# Edits to a minibinder against a Paracoccus response regulator

A tryptophan sits next to a tyrosine at the start of a helix on our target, a response regulator from Paracoccus. An acidic loop leads into the pair, and neighbouring loops complete the site addressed by a 91-residue minibinder. All structures and effects on binding described here came from computational prediction, not from measurements at the bench.

Target sequence: MMYRIMIVEDEYWTAMHLANEARDRRAIVLGPISSIEKAVKFLEGPEPPDVAILDIQLRFDEVFPLADMMREARIPFIFATGYEPEDLPERFSDVPHFVKPFMGGECIEAVLDLAAAKRAAE

Starting binder: MSEAVKEFMRLAEELGFEYVEDPDLNEVYGSPHYAYERKIKDKSLAVIYDEKHDLVDIELATSKGYMKIASGPIKKAMKIAEEAIKKIEAE

Computed backbone of the complex, before any changes:
């Protein structure tokens, strides 16, 4: 069974590149999506993600409430961040992050490792 | 098609960008978006017009990855895109 990766990202090329890298590694992509509302629908749906990549710098939404929901659902995730570091709430200090520009393949491999580690611990 | 979208497309085509036919683009964003891309040497640029918010994003692809380098109204953003093309061509 393939891992289901949710990609929440509003930068076009970054979103498409991450999706392609995920598909090349035989993952199922949920998205890319640019809105928290659509992300919540995936979480509440019949086939939720195994892991997610969350862009901290969404232009029109706040990602941290979504991250709180994913933590409560025990779905692992990583953050993507912009060129300059931003203050990250301390409750997420243990969450891995990638600083743009980053290679999409490395990001996808990291998130798949996170999903595999969670599945192994279950 | 709005006059703003026509202006964006004209400017993108004048700068040698090629239209990206992606039927899922508007679904990803939930509103009309128009994307063009151009490869220059070992780098690529994309210009993406968000009709709802009247903004163009400029994204750069290099061997180090992808990043947004600017965002703004059509005329300002497309001038920045032209300058980026010239900078890459001069490398």
């Amino acid at each position: 069974m393939m891992y289901r990766i949710m990609i929440v990202e509003d930068e076009y090329w970054t979103a498409m590149h991450l999706a392609n890298e995920a598909r090349d590694r035989r993952a199922i992509v949920l998205g890319p999506i640019s809105s928290i509302e659509k992300a919540v629908k995936f979480l509440e749906g019949p086939e939720p993600p195994d892991v997610a990549i969350l862009d901290i710098q969404l232009r029109f939404d706040e990602v941290f409430p979504l991250a709180d929901m994913m933590r409560e659902a025990r779905i692992p995730f990583i953050f993507a961040t912009g060129y300059e570091p931003e203050d990250l709430p301390e409750r997420f200090s243990d969450v891995p992050h990638f600083v743009k520009p980053f290679m999409g393949g490395e990001c996808i491999e990291a998130v798949l490792d996170l999903a595999a580690a969670k599945r192994a611990a279950e | 098609m709005s006059e703003a979208v026509k202006e964006f497309m004209r400017l993108a085509e004048e700068l040698g960008f090629e239209y990206v036919e992606d039927p899922d683009l508007n679904e990803v964003y939930g509103s009309p978006h128009y994307a063009y891309e151009r490869k220059i040497k070992d780098k690529s640029l994309a210009v993406i017009y968000d009709e709802k918010h009247d903004l163009v994003d400029i994204e750069l692809a290099t061997s180090k990855g992808y990043m947004k380098i600017a965002s703004g109204p059509i005329k300002k953003a497309m001038k920045i895109a032209e300058e980026a093309i010239k900078k890459i061509e001069a490398e």

Each candidate carried one edit to the binder and was compared with the reference, the best design up to that point.

## 1. K68A

K68A was predicted to weaken binding. The lysine, on the binder's fourth strand, had rested against target E11, close to the like charge of target R59. The alanine variant could not be placed reliably, so the cause was unclear, though contact with E11 may have outweighed any repulsion.

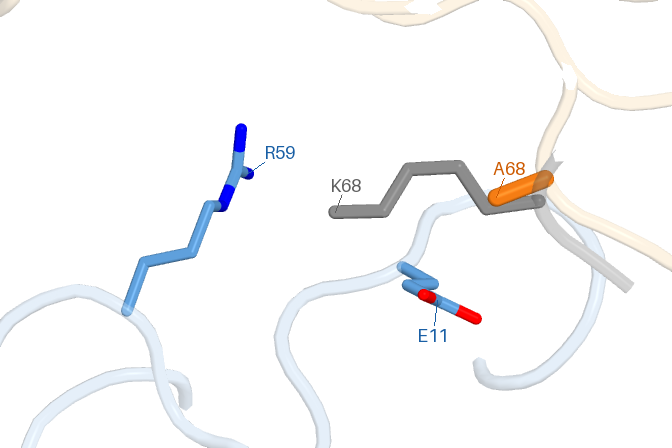
K68A near target E11 and R59, with the old side chain gray, the new one orange and target residues blue. These views use one predicted model apiece and draw its polar contacts as dashes; the description keeps to bonds found in a majority of the models.

## 2. Y29F

Predicted affinity was higher with Y29F, which became the reference. The tyrosine, on the binder's second helix, had hydrogen-bonded to the backbone of target D10 and Y12. Phenylalanine gave up those bonds but still touched both residues, and its backbone replaced that of binder V28 in bonding to target S34. Binder E37 also gained a hydrogen bond to Y12. The ring apparently sufficed, perhaps because burying a hydroxyl cost more than its bonds returned.

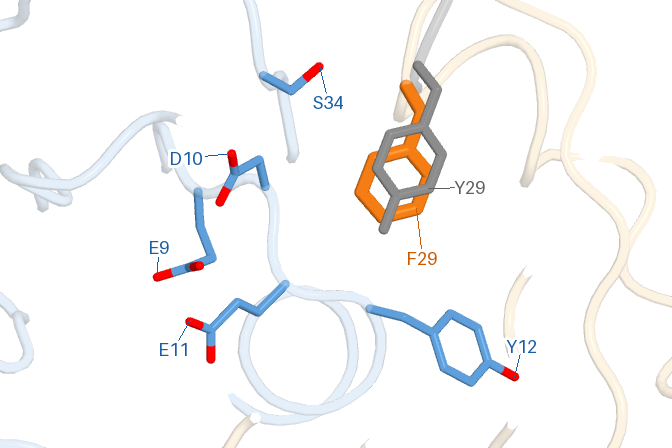
Y29F beside target D10, Y12 and S34.

## 3. E37K

E37K ranked worse. On the binder's first strand, the glutamate had hydrogen-bonded to target Y12 and W13, whereas lysine only leaned against W13. A carboxylate can accept bonds from both the tyrosine hydroxyl and the indole NH, and a charged amine cannot, which probably contributed.

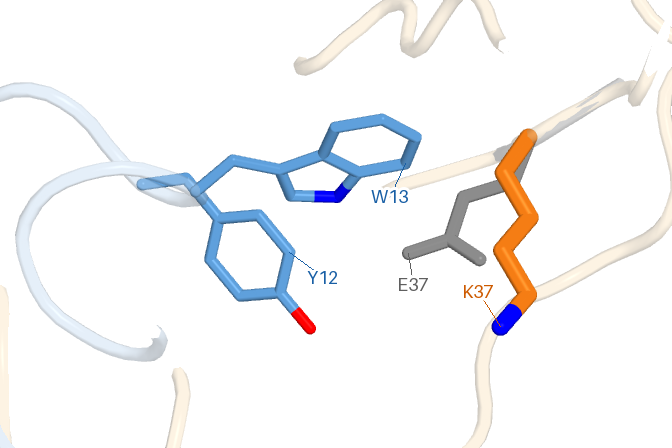
E37K with target Y12 and W13.

## 4. L25G

L25G was computed to be unfavorable. The leucine, in the binder's second helix, had covered part of target Y12, while glycine made no lasting contact and its neighbours rearranged against the target. Both the lost hydrophobic surface and glycine's poor helix propensity could have been responsible.

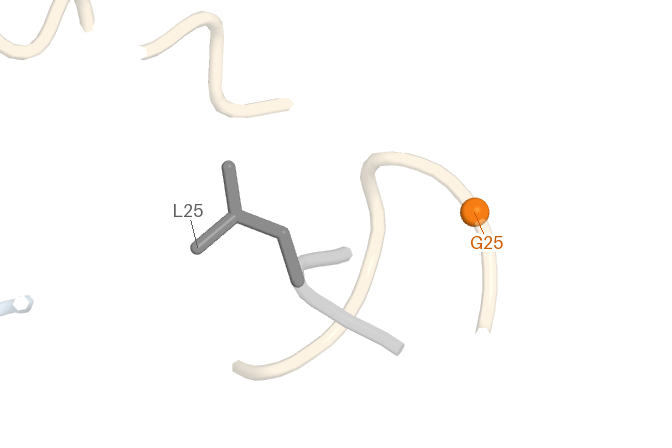
L25G with the old binder laid onto the new pose, and no target residue near enough to draw.

## 5. A35M

A35M was predicted to strengthen binding and was carried forward. From the binder's first strand, alanine had reached only target Y12, but methionine lay against W13 too. Binder D22 took over from E37 in hydrogen-bonding to Y12, and binder F29 lost its bond to target S34. The long, flexible side chain plausibly filled spare room beside the two rings.

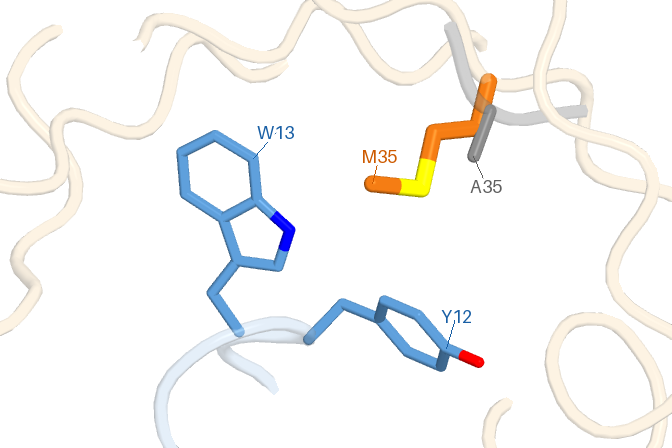
A35M with target Y12 and W13.

## 6. Y66F

Y66F was predicted to be neutral, so the tyrosine stayed. Either ring, projecting from the binder's fourth strand, lay against target W13 and H17. The hydroxyl seemed dispensable, consistent with its having already lost the hydrogen bond it made to H17 in the starting design.

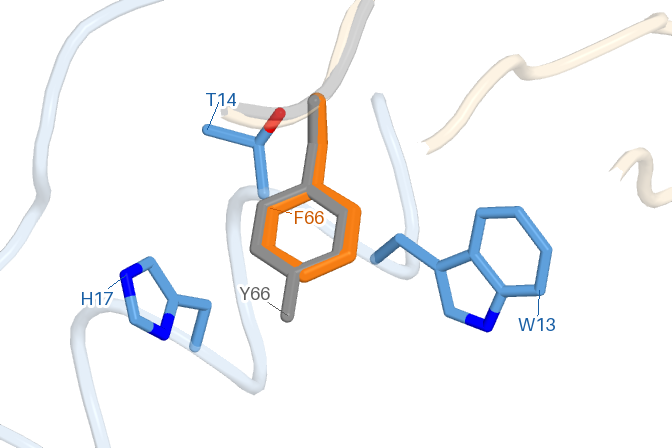
Y66F near target W13, T14 and H17.

## 7. A46D

Predicted affinity was far lower with A46D. The alanine, on the binder's second strand, had sat against target W13. Aspartate kept that contact and added a hydrogen bond, but binder S44 and A61 both lost touch with the tryptophan. The larger, charged group probably disturbed the indole's seat on the sheet, and the new bond did not compensate.

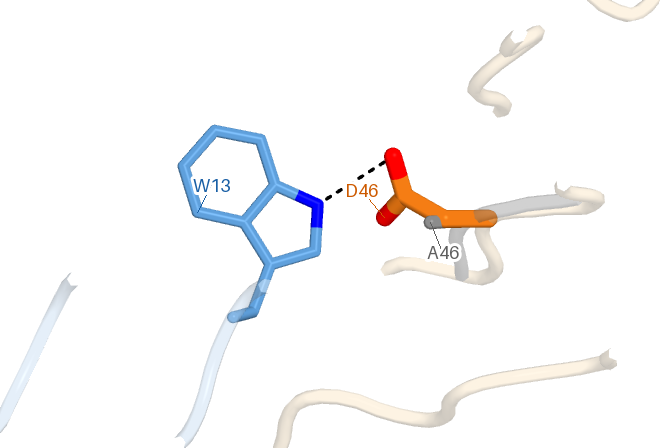
A46D against target W13.

## 8. E59K

E59K was predicted to be strongly deleterious. The glutamate, on the binder's third strand, had touched target E11 and Y12 and hydrogen-bonded to the backbone of Y12 and W13. The first turn of a helix exposes NH groups and a partial positive charge, which suit a carboxylate. Lysine presumably suited neither, although its complex was too uncertain to interpret.

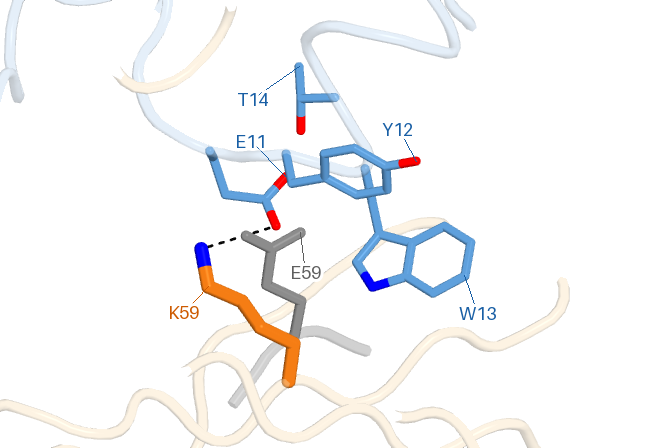
E59K near target E11, Y12, W13 and T14.

## 9. V28F

V28F ranked better and became the new reference. Valine, in the binder's second helix, had touched target Y12 and bonded to S34 through its backbone. Phenylalanine kept a backbone bond to S34 and spread across target D10, Y12, A15, M16, P32 and S34. Binder D24 and F29 gave up contacts with M16 and D10, respectively, but the ring appeared to fill a hollow that valine had been too small for.

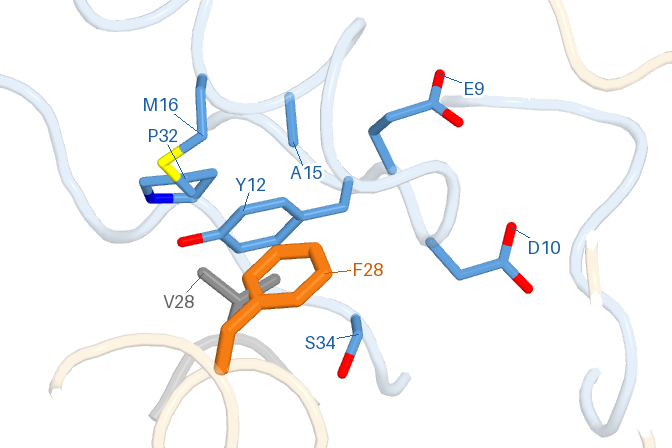
V28F among target D10, Y12, A15, M16, P32 and S34.

## 10. E59V

With E59V, predicted affinity was lower. Valine still touched target E11 and W13 but could not make the glutamate's hydrogen bonds to the Y12 and W13 backbone. Binder M35 also slipped off Y12, and binder S44 off W13. Nonpolar contact was apparently no substitute for capping the helix.

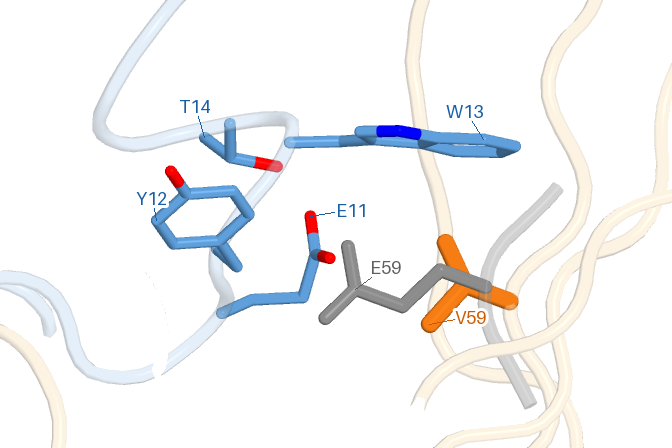
E59V near target E11, Y12, W13 and T14.

## 11. H53N

H53N ranked about level with the reference and was not adopted. In this binder loop, histidine and asparagine both rested on target F60, suggesting that the contact did not need a ring. Elsewhere, binder E27 lost its backbone bond to target K38 at no evident cost.

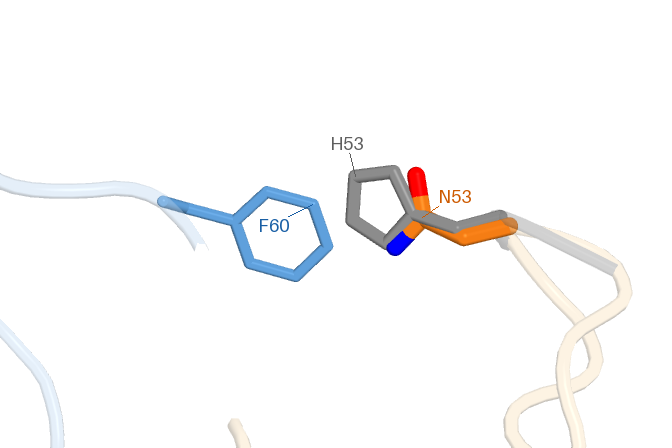
H53N beside target F60.

## 12. Y66R

Y66R was predicted to weaken binding. Like the tyrosine, arginine touched target W13, T14 and H17, and it added a hydrogen bond to H17. However, binder E59 lost its side-on contact with target Y12, and the bond from binder E27 to target K38 disappeared. A flexible, charged chain may have been a poorer partner for this patch than a rigid ring.

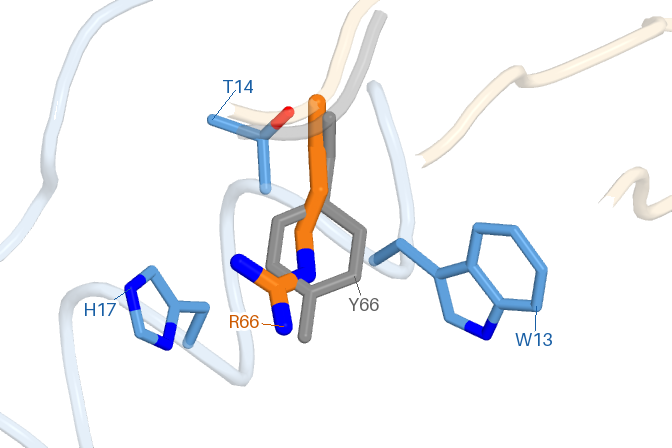
Y66R with target W13, T14 and H17.

## 13. K76E

K76E left predicted affinity essentially unchanged and was set aside. Neither residue, on the binder's third helix, held any persistent contact with the target. A backbone hydrogen bond appeared between binder K64 and target F102, without apparent benefit.

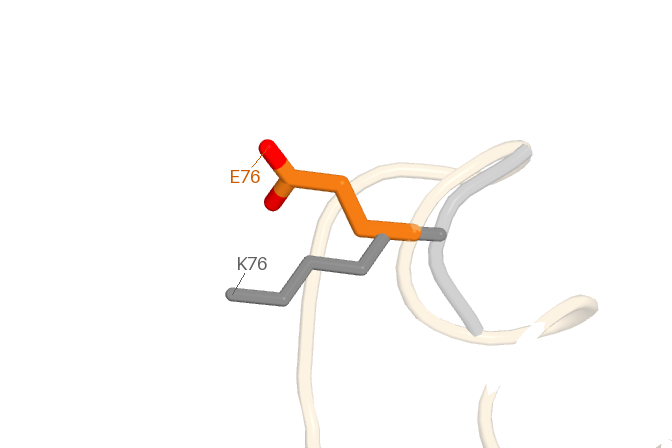
K76E, with no target residue near enough to draw.

## 14. M35Y

M35Y was computed to be neutral, and methionine remained. Tyrosine kept the contact with target Y12 and exchanged the methionine's nonpolar contact with W13 for a hydrogen bond, while binder I48 came against Y12. The position seemed to accept either way of engaging both rings.

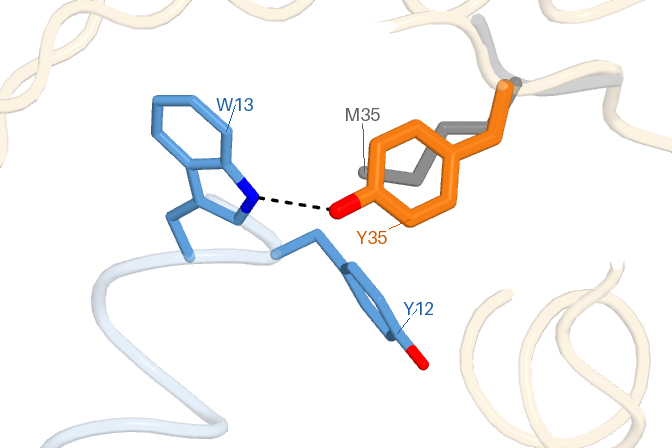
M35Y with target Y12 and W13.

## 15. Y66V

The Y66V candidate ranked worse. Valine touched target W13 and T14 but fell short of H17. Binder E59 shifted too, gaining a backbone bond to T14 but losing its side-on contact with Y12 and approaching the like charge of target E11. Together with the phenylalanine and arginine variants, this pointed to a preference for an aromatic ring at binder position 66.

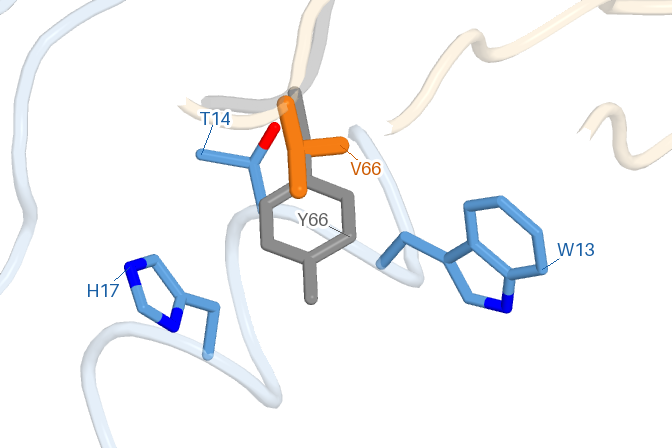
Y66V near target W13, T14 and H17.

## 16. S63P

S63P made no appreciable difference to predicted binding and was not kept. Serine and proline alike only grazed target M103 from a binder loop, which apparently tolerated the stiffer backbone.

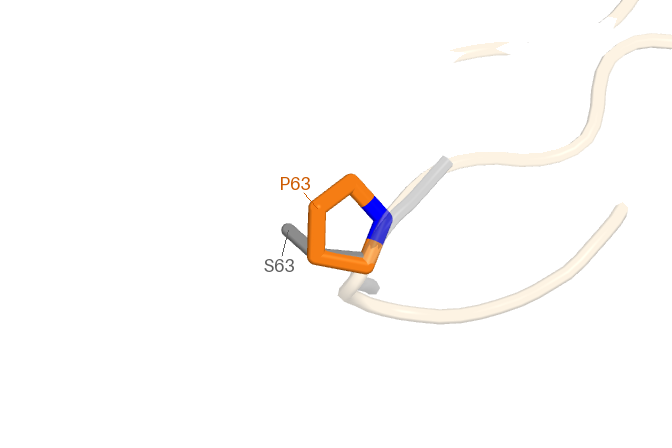
S63P, with no target residue close enough to show.

## 17. E27K

E27K was predicted to be neutral, leaving the reference in place. The glutamate, in the binder's second helix, had bonded to target K38 through its backbone, whereas lysine merely brushed K38. The bond between binder K64 and target F102 reappeared. No salt bridge had been at stake, which may explain why the charge reversal was tolerated.

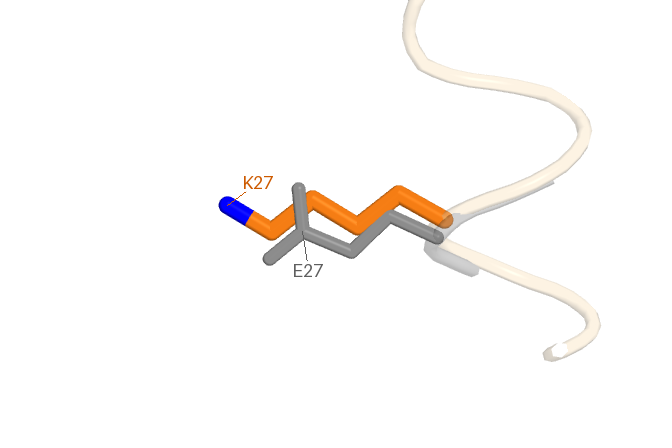
E27K, with no target residue within drawing range.

## 18. E59F

E59F ranked far worse. Phenylalanine touched only target W13, abandoning the glutamate's backbone bonds and its contacts with E11 and Y12. Binder M35 left Y12, binder S44 left W13, and the salt bridge from binder D50 to target R59 broke. As with lysine and valine, the helix cap was forfeited, and the ring's bulk probably added to the disruption.

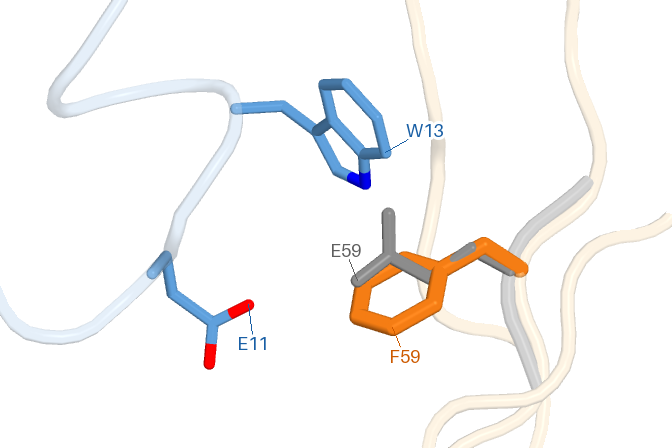
E59F near target E11 and W13, with the old binder laid onto the new pose.

## The final design

The best design was candidate 9, carrying Y29F+A35M+V28F. It ranked far better than the start, and its interface was predicted with confidence.

Final binder: MSEAVKEFMRLAEELGFEYVEDPDLNEFFGSPHYMYERKIKDKSLAVIYDEKHDLVDIELATSKGYMKIASGPIKKAMKIAEEAIKKIEAE

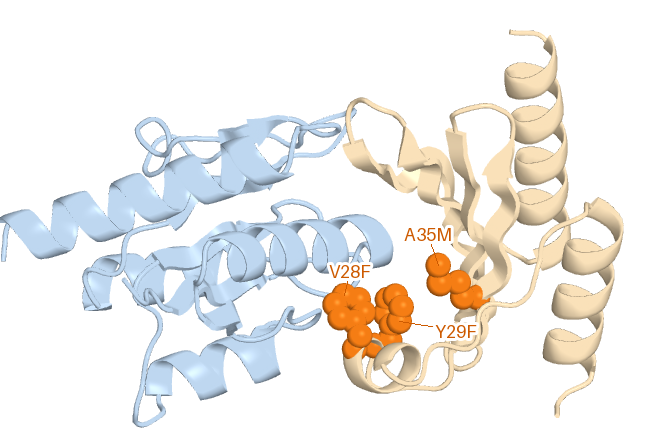
The final complex, with the target pale blue, the binder pale orange and the side chains that differ from the start as orange spheres.

## What this target wants

The predictions favored a binder that enclosed target Y12 and W13 and capped their backbone. Glutamate at binder position 59 supplied the cap and outranked the basic, aliphatic and aromatic replacements tried. Around Y12, the models preferred leucine at binder position 25, phenylalanine at 29, and another phenylalanine at 28 reaching toward target M16 and P32. Around W13, they favored a small nonpolar residue at binder position 46, methionine or tyrosine at 35, and an aromatic ring at 66 extending to target H17.

Binder K68 was better retained beside target E11. Binder D50 and D57 formed salt bridges with target R59, though neither was tested, and binder positions 27, 53, 63 and 76 tolerated the edits tried. The predictions argued against aspartate at binder position 46, lysine at 37, arginine at 66, and trimming the side chains at 25, 66 or 68 to small residues. An extra hydrogen bond was no guarantee of higher predicted affinity when the fit around the two target rings suffered.